The binding site on this HTH araC/xylS-type domain-containing protein from Alphaproteobacteria posed a problem of mixed chemistry. Arginines and lysines lay among methionines, aromatic rings and exposed backbone groups, so a binder had to accommodate positive charge, nonpolar surface and hydrogen-bonding groups together.

Target sequence: MVAYNFQAQFAPDVESGRKRQTIRRDGKRRHARPGEAVQLYTGMRTKGCRQLGTGICTTSTYCAIREDGITLGNHPKVNIAEFARADGFRDFDHMKQWFRETHGLPFTGRLIAWEPQSS

Starting minibinder, 71 residues: QTVQELLEDFLNDVLADPEDDPGSDPEIIEAHRRAAKLVAEGMTEEAWRLLEEYQPSLIVRNYRRQEREAQ

Here is the predicted structure of the unmutated complex.
């Protein structure tokens, strides 16, 4: 079982089930594998911590975000606009700017996606 | 997976990169760091008591219930 925290700006989309994925840095902690339960929170390190929902991991794969595009696993043919919207952004320019400011580009990490469970 | 491993996973998830929640409360972060040290020393019940004091009860209650069910 793996828990993921979301910034307040993404929490409504996660809670509604419109956002069913997150892109996280590889490294220090274990990420969910397909079939593993996920728990979704906002404000996890605050007294205002709230559970947004639960899910079952469906995808856990390499993700790179570059100025010129996105790579998932070994598949360079990503519908970039749809992917950005699925991750809670208006479009790829919005996503790219957010990742640039937050982590720097190029970004490499892991895409974790889940099937929401009924609340 | 052992109860200690479940608690270690939970604490690692809470203490993951602060960029995920820039509004983090330093007191709550410190409580989780102290709890992680207790778990690493095998003092899981003391870690739970500490977490119940500082963490919203839903997360702690969920993992504590799983701990009991793993027995």
């Amino acid at each position: 079982m793996v828990a993921y925290n979301f910034q307040a700006q993404f929490a409504p989309d996660v809670e509604s089930g419109r956002k069913r994925q997150t892109i996280r840095r590889d490294g220090k902690r274990r990420h969910a594998r397909p079939g593993e339960a996920v728990q979704l929170y906002t404000g996890m390190r605050t007294k205002g911590c709230r559970q947004l929902g639960t899910g079952i991991c469906t995808t856990s794969t390499y993700c790179a975000i570059r100025e010129d595009g996105i790579t998932l696993g070994n598949h360079p043919k990503v519908n970039i606009a749809e992917f950005a919207r699925a991750d809670g952004f208006r479009d790829f320019d919005h996503m790219k700017q957010w990742f640039r400011e937050t982590h720097g580009l190029p970004f490499t990490g892991r895409l974790i996606a889940w099937e929401p469970q009924s609340s | 997976q052992t109860v200690q491993e479940l608690l270690e996973d939970f604490l690692n998830d809470v203490l993951a990169d602060p960029e995920d929640d820039p509004g983090s409360d330093p007191e709550i972060i410190e409580a989780h760091r102290r709890a992680a040290k207790l778990v690493a020393e095998g003092m899981t019940e003391e870690a739970w008591r500490l977490l119940e004091e500082y963490q919203p009860s839903l997360i702690v209650r969920n993992y504590r219930r799983q701990e009991r069910e793993a027995q």

Every structure and binding outcome here came from computational prediction, not measurement. Each design was made from the best design so far and compared with it, and only beneficial sets of mutations were carried forward.

## Design 1: P22I

P22I replaced a binder loop proline that had no persistent target contact. The mutation was predicted to be deleterious, and the binder could not be placed reliably. Contacts did not explain this result.

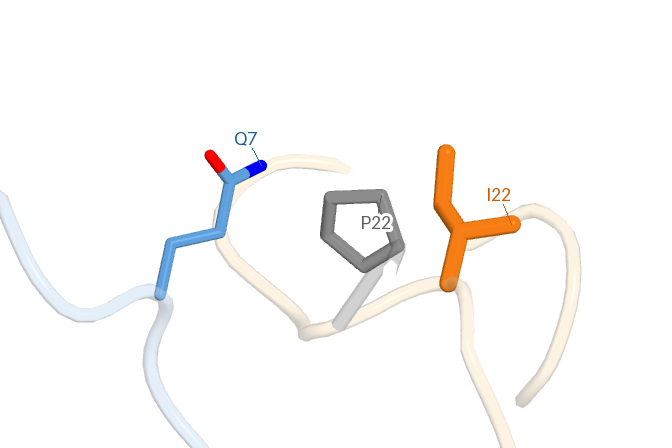
P22I near target Gln7, with the old side chain in gray, the new one in orange and the target in blue. Here and below, any dashes link polar atoms that lie close in one sampled model; the text goes by what most predictions agree on, which may be fewer bonds.

## Design 2: D20E, D21M, I59V

Binder Asp20 in helix 1 had formed a salt bridge with target Arg24, Asp21 had grazed target Asn5 and the Gly43–Thr46 loop, and Ile59 in helix 4 had rested against target Tyr41 and Cys49. Together, D20E, D21M and I59V were predicted to be deleterious. No dependable binding mode emerged, and no single mutation could be blamed.

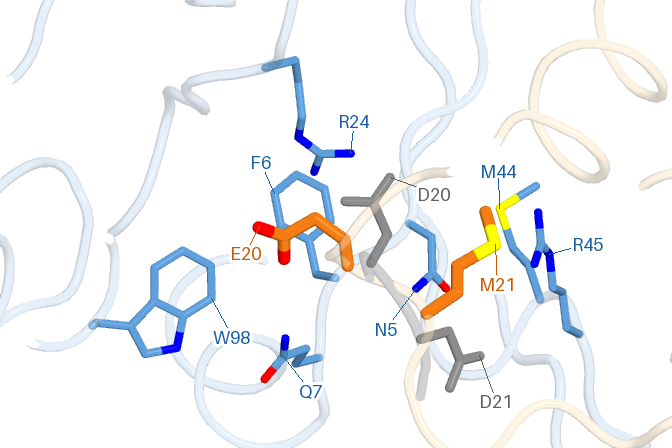
D20E and D21M with target residues including Asn5, Arg24 and Arg45.

## Design 3: D9F

D9F put an aromatic ring in helix 1, where binder Asp9 had paired with target Arg30. The predicted effect was deleterious. The binder's placement became uncertain, plausibly because phenylalanine could not replace the salt bridge.

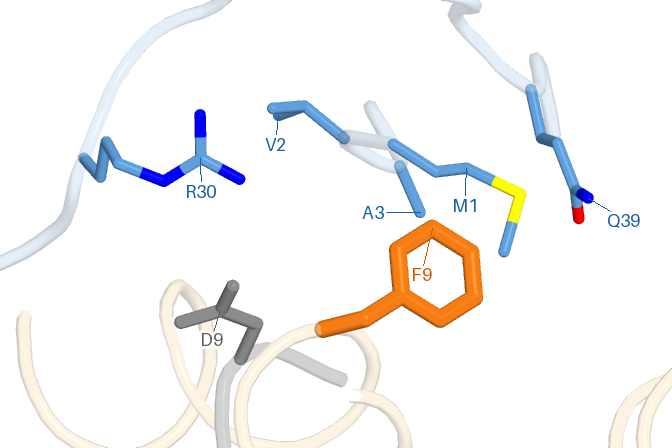
D9F overlaid on the earlier design's pose, with target Met1, Ala3 and Arg30.

## Design 4: D17S, P22E, S24D

Binder Asp17 had formed a salt bridge with target Arg25, Pro22 had lacked a stable partner, and loop residue Ser24 had hydrogen-bonded to target Arg45. Combining D17S, P22E and S24D was predicted to be neutral. Ser17 made only glancing contacts and Glu22 no lasting ones, but Asp24 paired with target Arg45, perhaps offsetting lost salt bridges to Arg25.

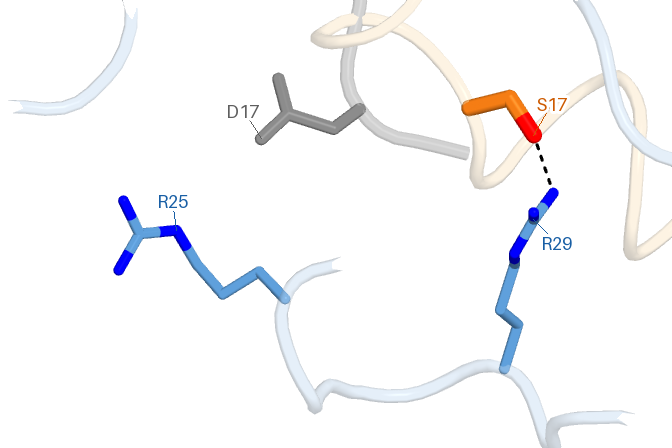
D17S with target Arg25 and Arg29.

## Design 5: L58G

L58G removed a helix 4 side chain that had lain against target Gln51. It was predicted to be neutral. Binder Gly58 only grazed target Tyr41, while binder Tyr63 gained a hydrogen bond to the target Ala3 backbone. The leucine's contribution was apparently small or readily offset.

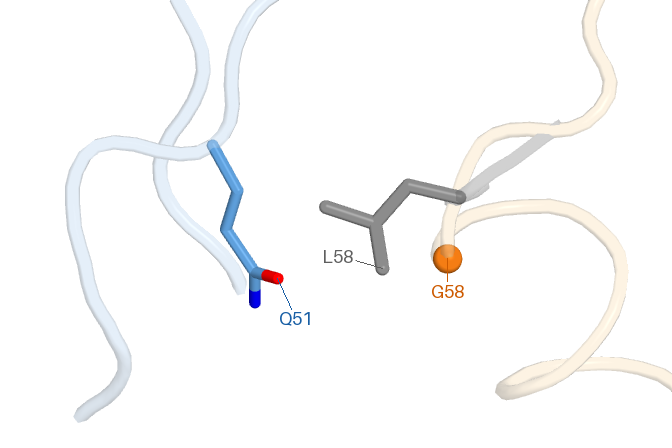
L58G with target Gln51.

## Design 6: D25Y

Binder loop residue Asp25 had shared a backbone-to-backbone hydrogen bond with target Arg45. D25Y was predicted to be deleterious and left the complex poorly defined. Tyrosine could in principle make the same bond, so its bulk or the lost charge may have been responsible.

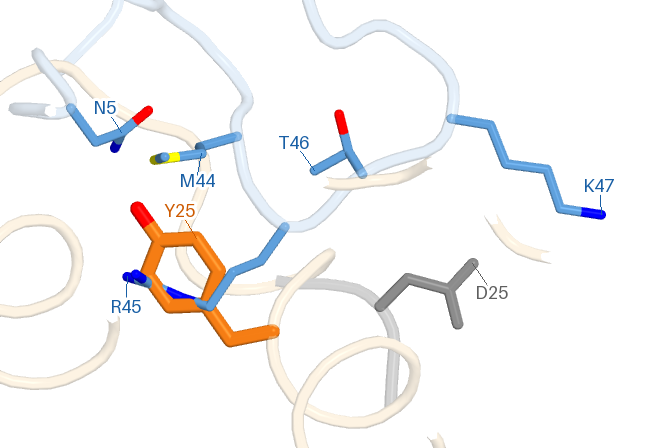
D25Y overlaid on the earlier design's pose, with target Arg45, Thr46 and Lys47.

## Design 7: L58E, I59M, Q66A

In binder helix 4, Leu58 had contacted target Gln51, Ile59 target Tyr41 and Cys49, and Gln66 target Met1. L58E, I59M and Q66A were jointly predicted to be beneficial, making this the best design so far.

Glu58 kept the contact with target Gln51 and added a hydrogen bond to its backbone. Met59 lay against target Tyr41 and Met44, while Ala66 scarcely reached target Met1. The added bond and methionine's flexible fit may both have helped, although neither was isolated.

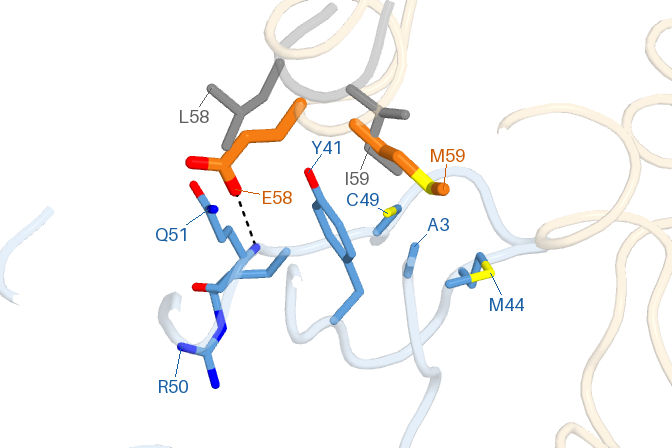
I59M and L58E with target Tyr41, Met44, Cys49 and Gln51.

## Design 8: D9E, V14D, D21Y, Y63H

Binder Asp9 had paired with target Arg30. Binder Val14 and Asp21 had contacted target Met44 and Asn5, respectively, and both had hydrogen-bonded with target Arg45. Binder Tyr63 had rested on target Met1. The four mutations were predicted to be deleterious.

Asp14 gained a salt bridge to target Arg45, and Tyr21 and His63 found additional packing. However, Glu9 no longer paired with target Arg30, and binder Asp13 and Asp20 released target Ala3 and Arg24. These losses probably outweighed the gains.

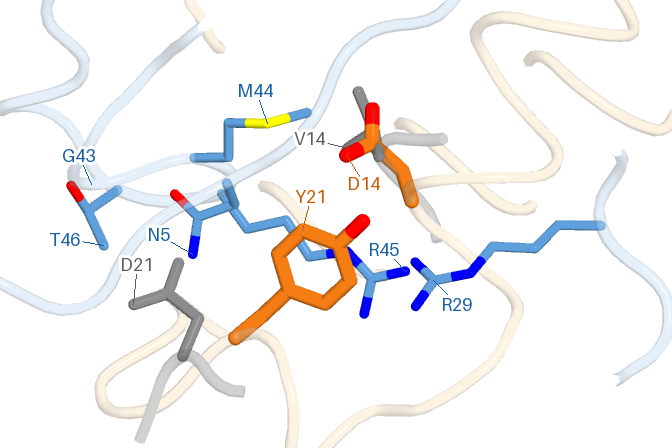
D21Y and V14D with target Asn5, Met44 and Arg45.

## Design 9: D13L, A16R, E19S, D25H

Binder Asp13 had engaged target Ala3 and Arg29, Ala16 target Arg29 and Arg45, and Asp25 the target Arg45 backbone, while Glu19 had grazed target Gln7. Mutating all four was predicted to be strongly deleterious, with no reliable bound arrangement. Removing three acids and adding an arginine probably suited this basic surface poorly.

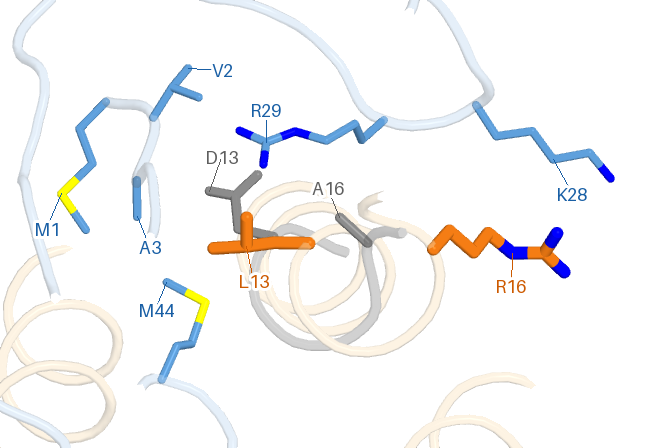
D13L and A16R with target Ala3, Lys28 and Arg29.

## Design 10: P18Y

P18Y replaced a helix 1 proline in marginal contact with target Arg45. Its predicted effect was neutral. Tyr18 settled against that arginine, but the salt bridges of binder Asp20 and Asp21 rearranged, suggesting an exchange of contacts without net gain.

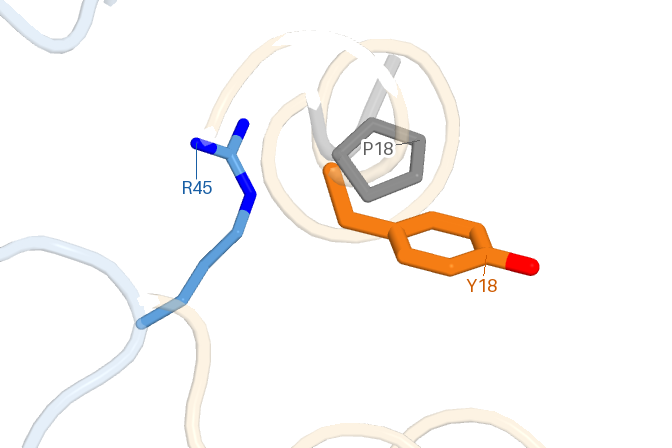
P18Y with target Arg45.

## Design 11: Q1L

The binder's terminal Gln1 had lightly brushed target Met1 and Arg30. Q1L was predicted to be neutral. Leu1 found no consistent partner, as might be expected at the edge of an interface.

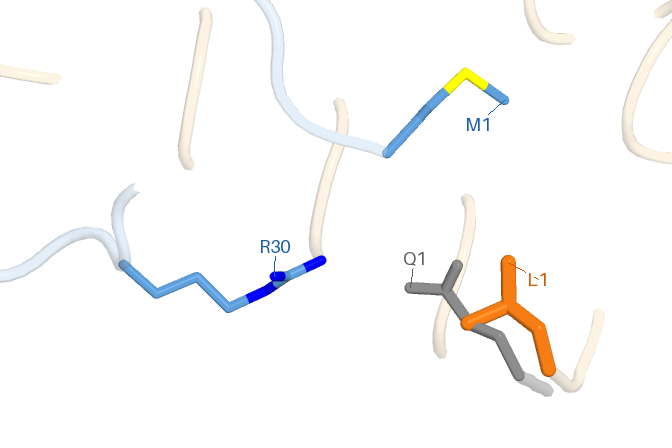
Q1L with target Met1 and Arg30.

## Design 12: D9R, E58D, M59I, Y63F

Binder Asp9 had paired with target Arg30, and Glu58 had bonded to the target Gln51 backbone. Binder Met59 had covered target Tyr41 and Met44, and Tyr63 target Met1. This set of mutations was predicted to be deleterious.

Arg9 brought positive charge close to target Arg30, the shorter Asp58 hardly reached target Gln51, and Ile59 lost target Met44. Phe63 still contacted target Met1. Repulsion and reduced reach were both plausible causes.

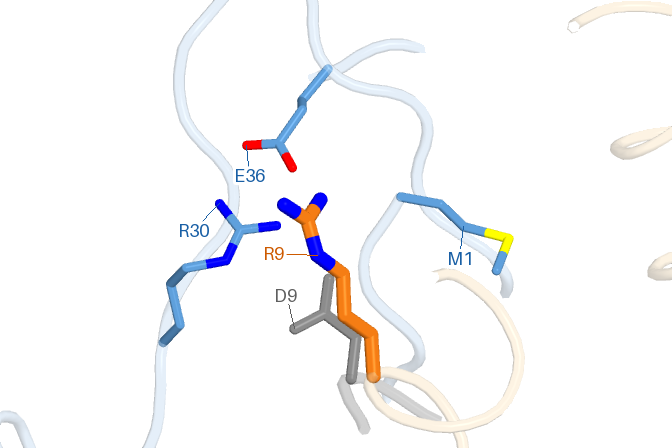
D9R with target Met1, Arg30 and Glu36.

## Design 13: L6F

L6F enlarged a helix 1 side chain that had only just reached target Met1. The mutation was predicted to be strongly beneficial and was carried forward. Phe6 packed against that methionine, binder Asp17 gained a salt bridge to target Arg24, and binder Gln55 hydrogen-bonded to the backbone of target Met44 and Thr46. Aromatic rings associate well with methionine, and this one may have helped seat the wider interface.

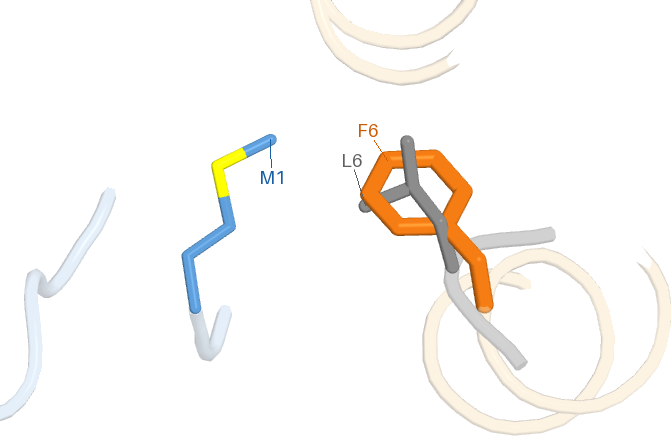
L6F with target Met1.

## Design 14: D13Y, D21N, M59S, Y63N

Binder Asp13 had engaged target Ala3 and Arg29, while Asp21 had skimmed target Asn5 and the Arg45 loop. Binder Met59 had contacted target Tyr41, Met44 and Cys49, and Tyr63 target Met1 and Gln39. The combination was predicted to be strongly deleterious. No trustworthy complex was obtained, though crowding at position 13 and lost nonpolar surface on helix 4 could both have contributed.

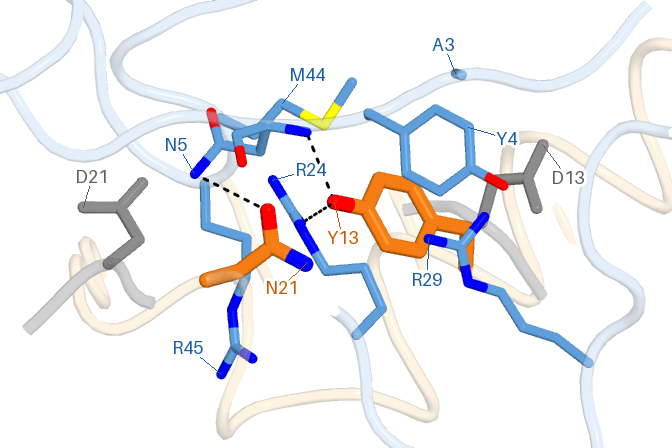
D13Y and D21N with target Ala3, Asn5, Arg29 and Arg45.

## Design 15: D17S

By this stage, binder Asp17 formed salt bridges with target Arg24 and Arg29, and its backbone bonded to target Arg45. D17S alone was predicted to be strongly deleterious. Ser17 merely grazed Arg45, and binder Glu19, Asp20 and Ser24 each lost a polar interaction. The contrast with design 4 suggested that the acid's value depended on the surrounding sequence.

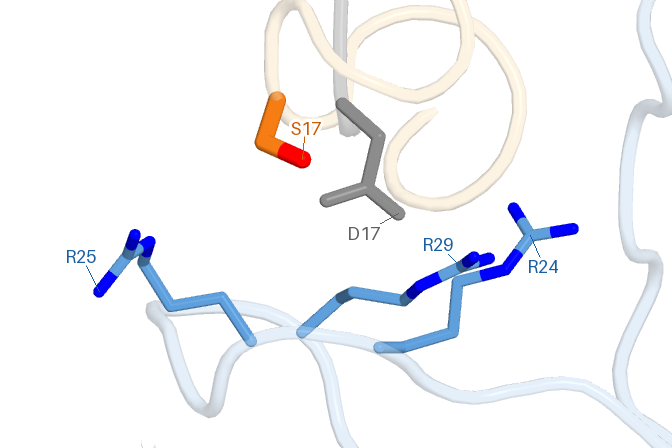
D17S with target Arg24, Arg25 and Arg29.

## Design 16: D13T, D17S, P18R, I29E

Binder Asp13 had bonded to the target Ala3 backbone and paired with target Arg29, and Asp17 had paired with target Arg24 and Arg29. Binder Pro18 had grazed target Arg45, against which Ile29 of helix 2 had packed. The four mutations were predicted to be beneficial and entered the best design so far.

Thr13 lay against target Ala3 and Met44, while Ser17 contacted target Asn5 and hydrogen-bonded to target Arg45. Binder Arg18 and Glu29 both packed against Arg45, with Glu29 adding a salt bridge. Binder Asp20 and Asp21 gained contacts with target Gln7, although binder Phe6 left target Met1. This reorganization may explain why D17S was tolerated here, but no mutation could be credited alone.

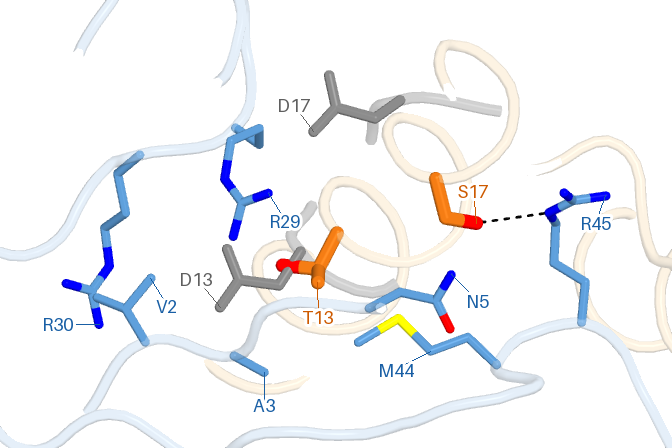
D13T and D17S with target Ala3, Asn5, Arg29, Met44 and Arg45.

## Design 17: N62G

Asn62 in binder helix 4 had hydrogen-bonded to target Tyr41 and Gln51. N62G was predicted to be deleterious. Gly62 made only a faint contact with target Met1, so the lost bonds were the likely cause, possibly compounded by glycine's low helix propensity.

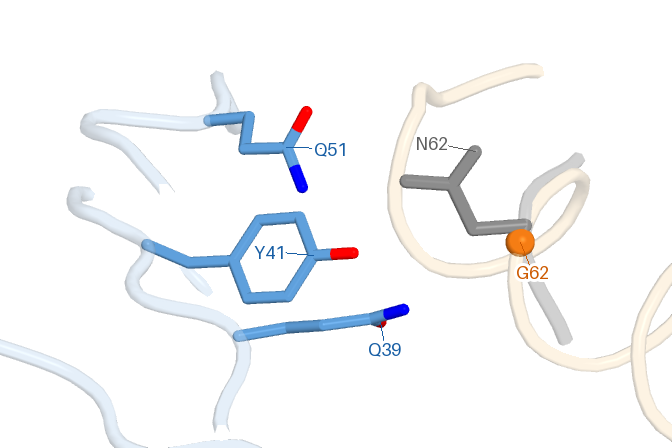
N62G with target Gln39, Tyr41 and Gln51.

## Design 18: D25P

Binder Asp25 had contacted target Thr46 and bonded to the backbone of target Arg45 and Lys47. The predicted effect of D25P was strongly deleterious. Pro25 held no lasting contact, and binder Glu27 and Ile28 lost interactions with target Lys47. Proline lacks both a carboxylate and an amide hydrogen, and like tyrosine it probably could not reproduce aspartate's fit against this loop.

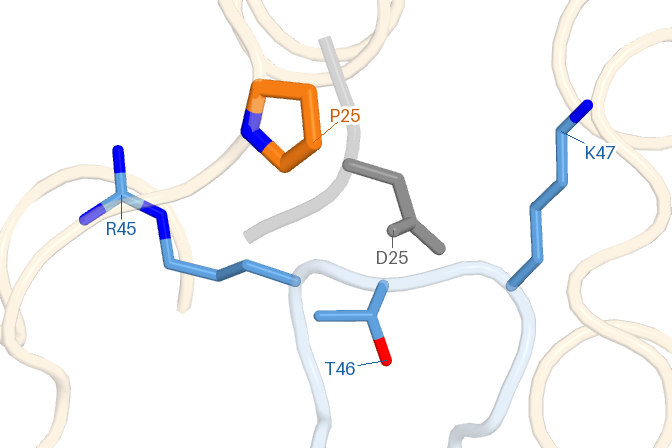
D25P with target Arg45, Thr46 and Lys47.

## Design 19: R18P, E29I, E58D

R18P and E29I reverted two binder residues that had contacted target Arg45, while E58D shortened the acid bonded to target Gln51. Together they were predicted to be strongly deleterious. Pro18 lost steady contact and Ile29 kept packing without the salt bridge, whereas Asp58 retained its interactions. This pointed to the changes around target Arg45, without excluding a cost from E58D.

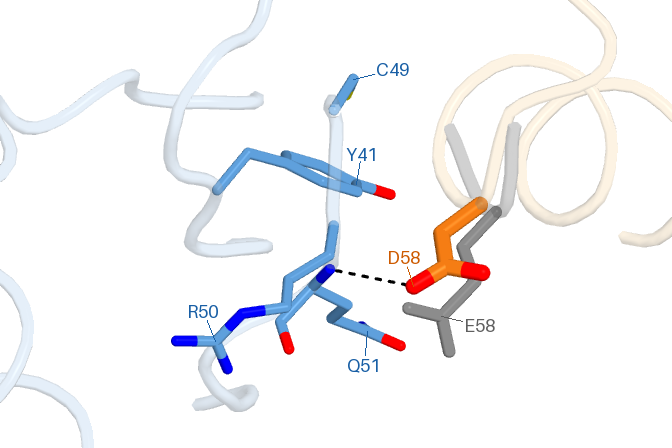
E58D with target Tyr41, Cys49, Arg50 and Gln51.

## What the predictions favored

Design 16 was the best overall, with predicted binding far better than that of the starting design. It carried L6F, D13T, D17S, P18R, I29E, L58E, I59M and Q66A, and its interface was modelled with confidence.

Final sequence: QTVQEFLEDFLNTVLASREDDPGSDPEIEEAHRRAAKLVAEGMTEEAWRLLEEYQPSEMVRNYRRAEREAQ

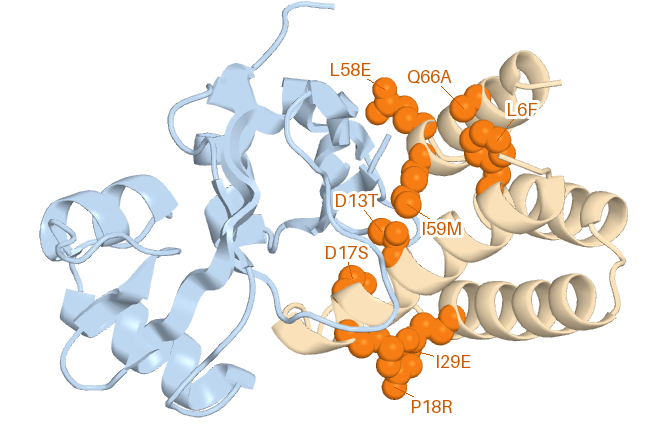
The final complex, with the target in pale blue, the binder in pale orange and side chains that differ from the start as orange spheres.

The predictions favored acids placed opposite the target's basic residues: binder Asp9, Asp20, Glu27 and Glu29 paired with target Arg30, Arg24, Lys47 and Arg45, respectively. Target Arg45 was the hub, further surrounded by binder Ser17, Arg18, Asp21, Ser24, Ile28 and His32, with the compact Asp25 bonded along its loop.

They also favored modest, partly or wholly nonpolar side chains at binder positions 13 and 14 against target Met44, methionine at 59 against target Tyr41 and Met44, and an aromatic ring at 63 against target Met1. Binder Glu58 and Asn62 supplied hydrogen bonds around target Gln51. Phenylalanine at binder position 6 gave a large predicted gain, although its direct packing did not persist.

The predictions argued against replacing binder Asp9 or Asp25, removing the Asn62 side chain, and combinations that put large residues at position 13 or shortened those at 58 and 59. Once Phe6 was present, they favored giving up the acid at binder position 17 only alongside mutations that built alternative contacts around target Arg45.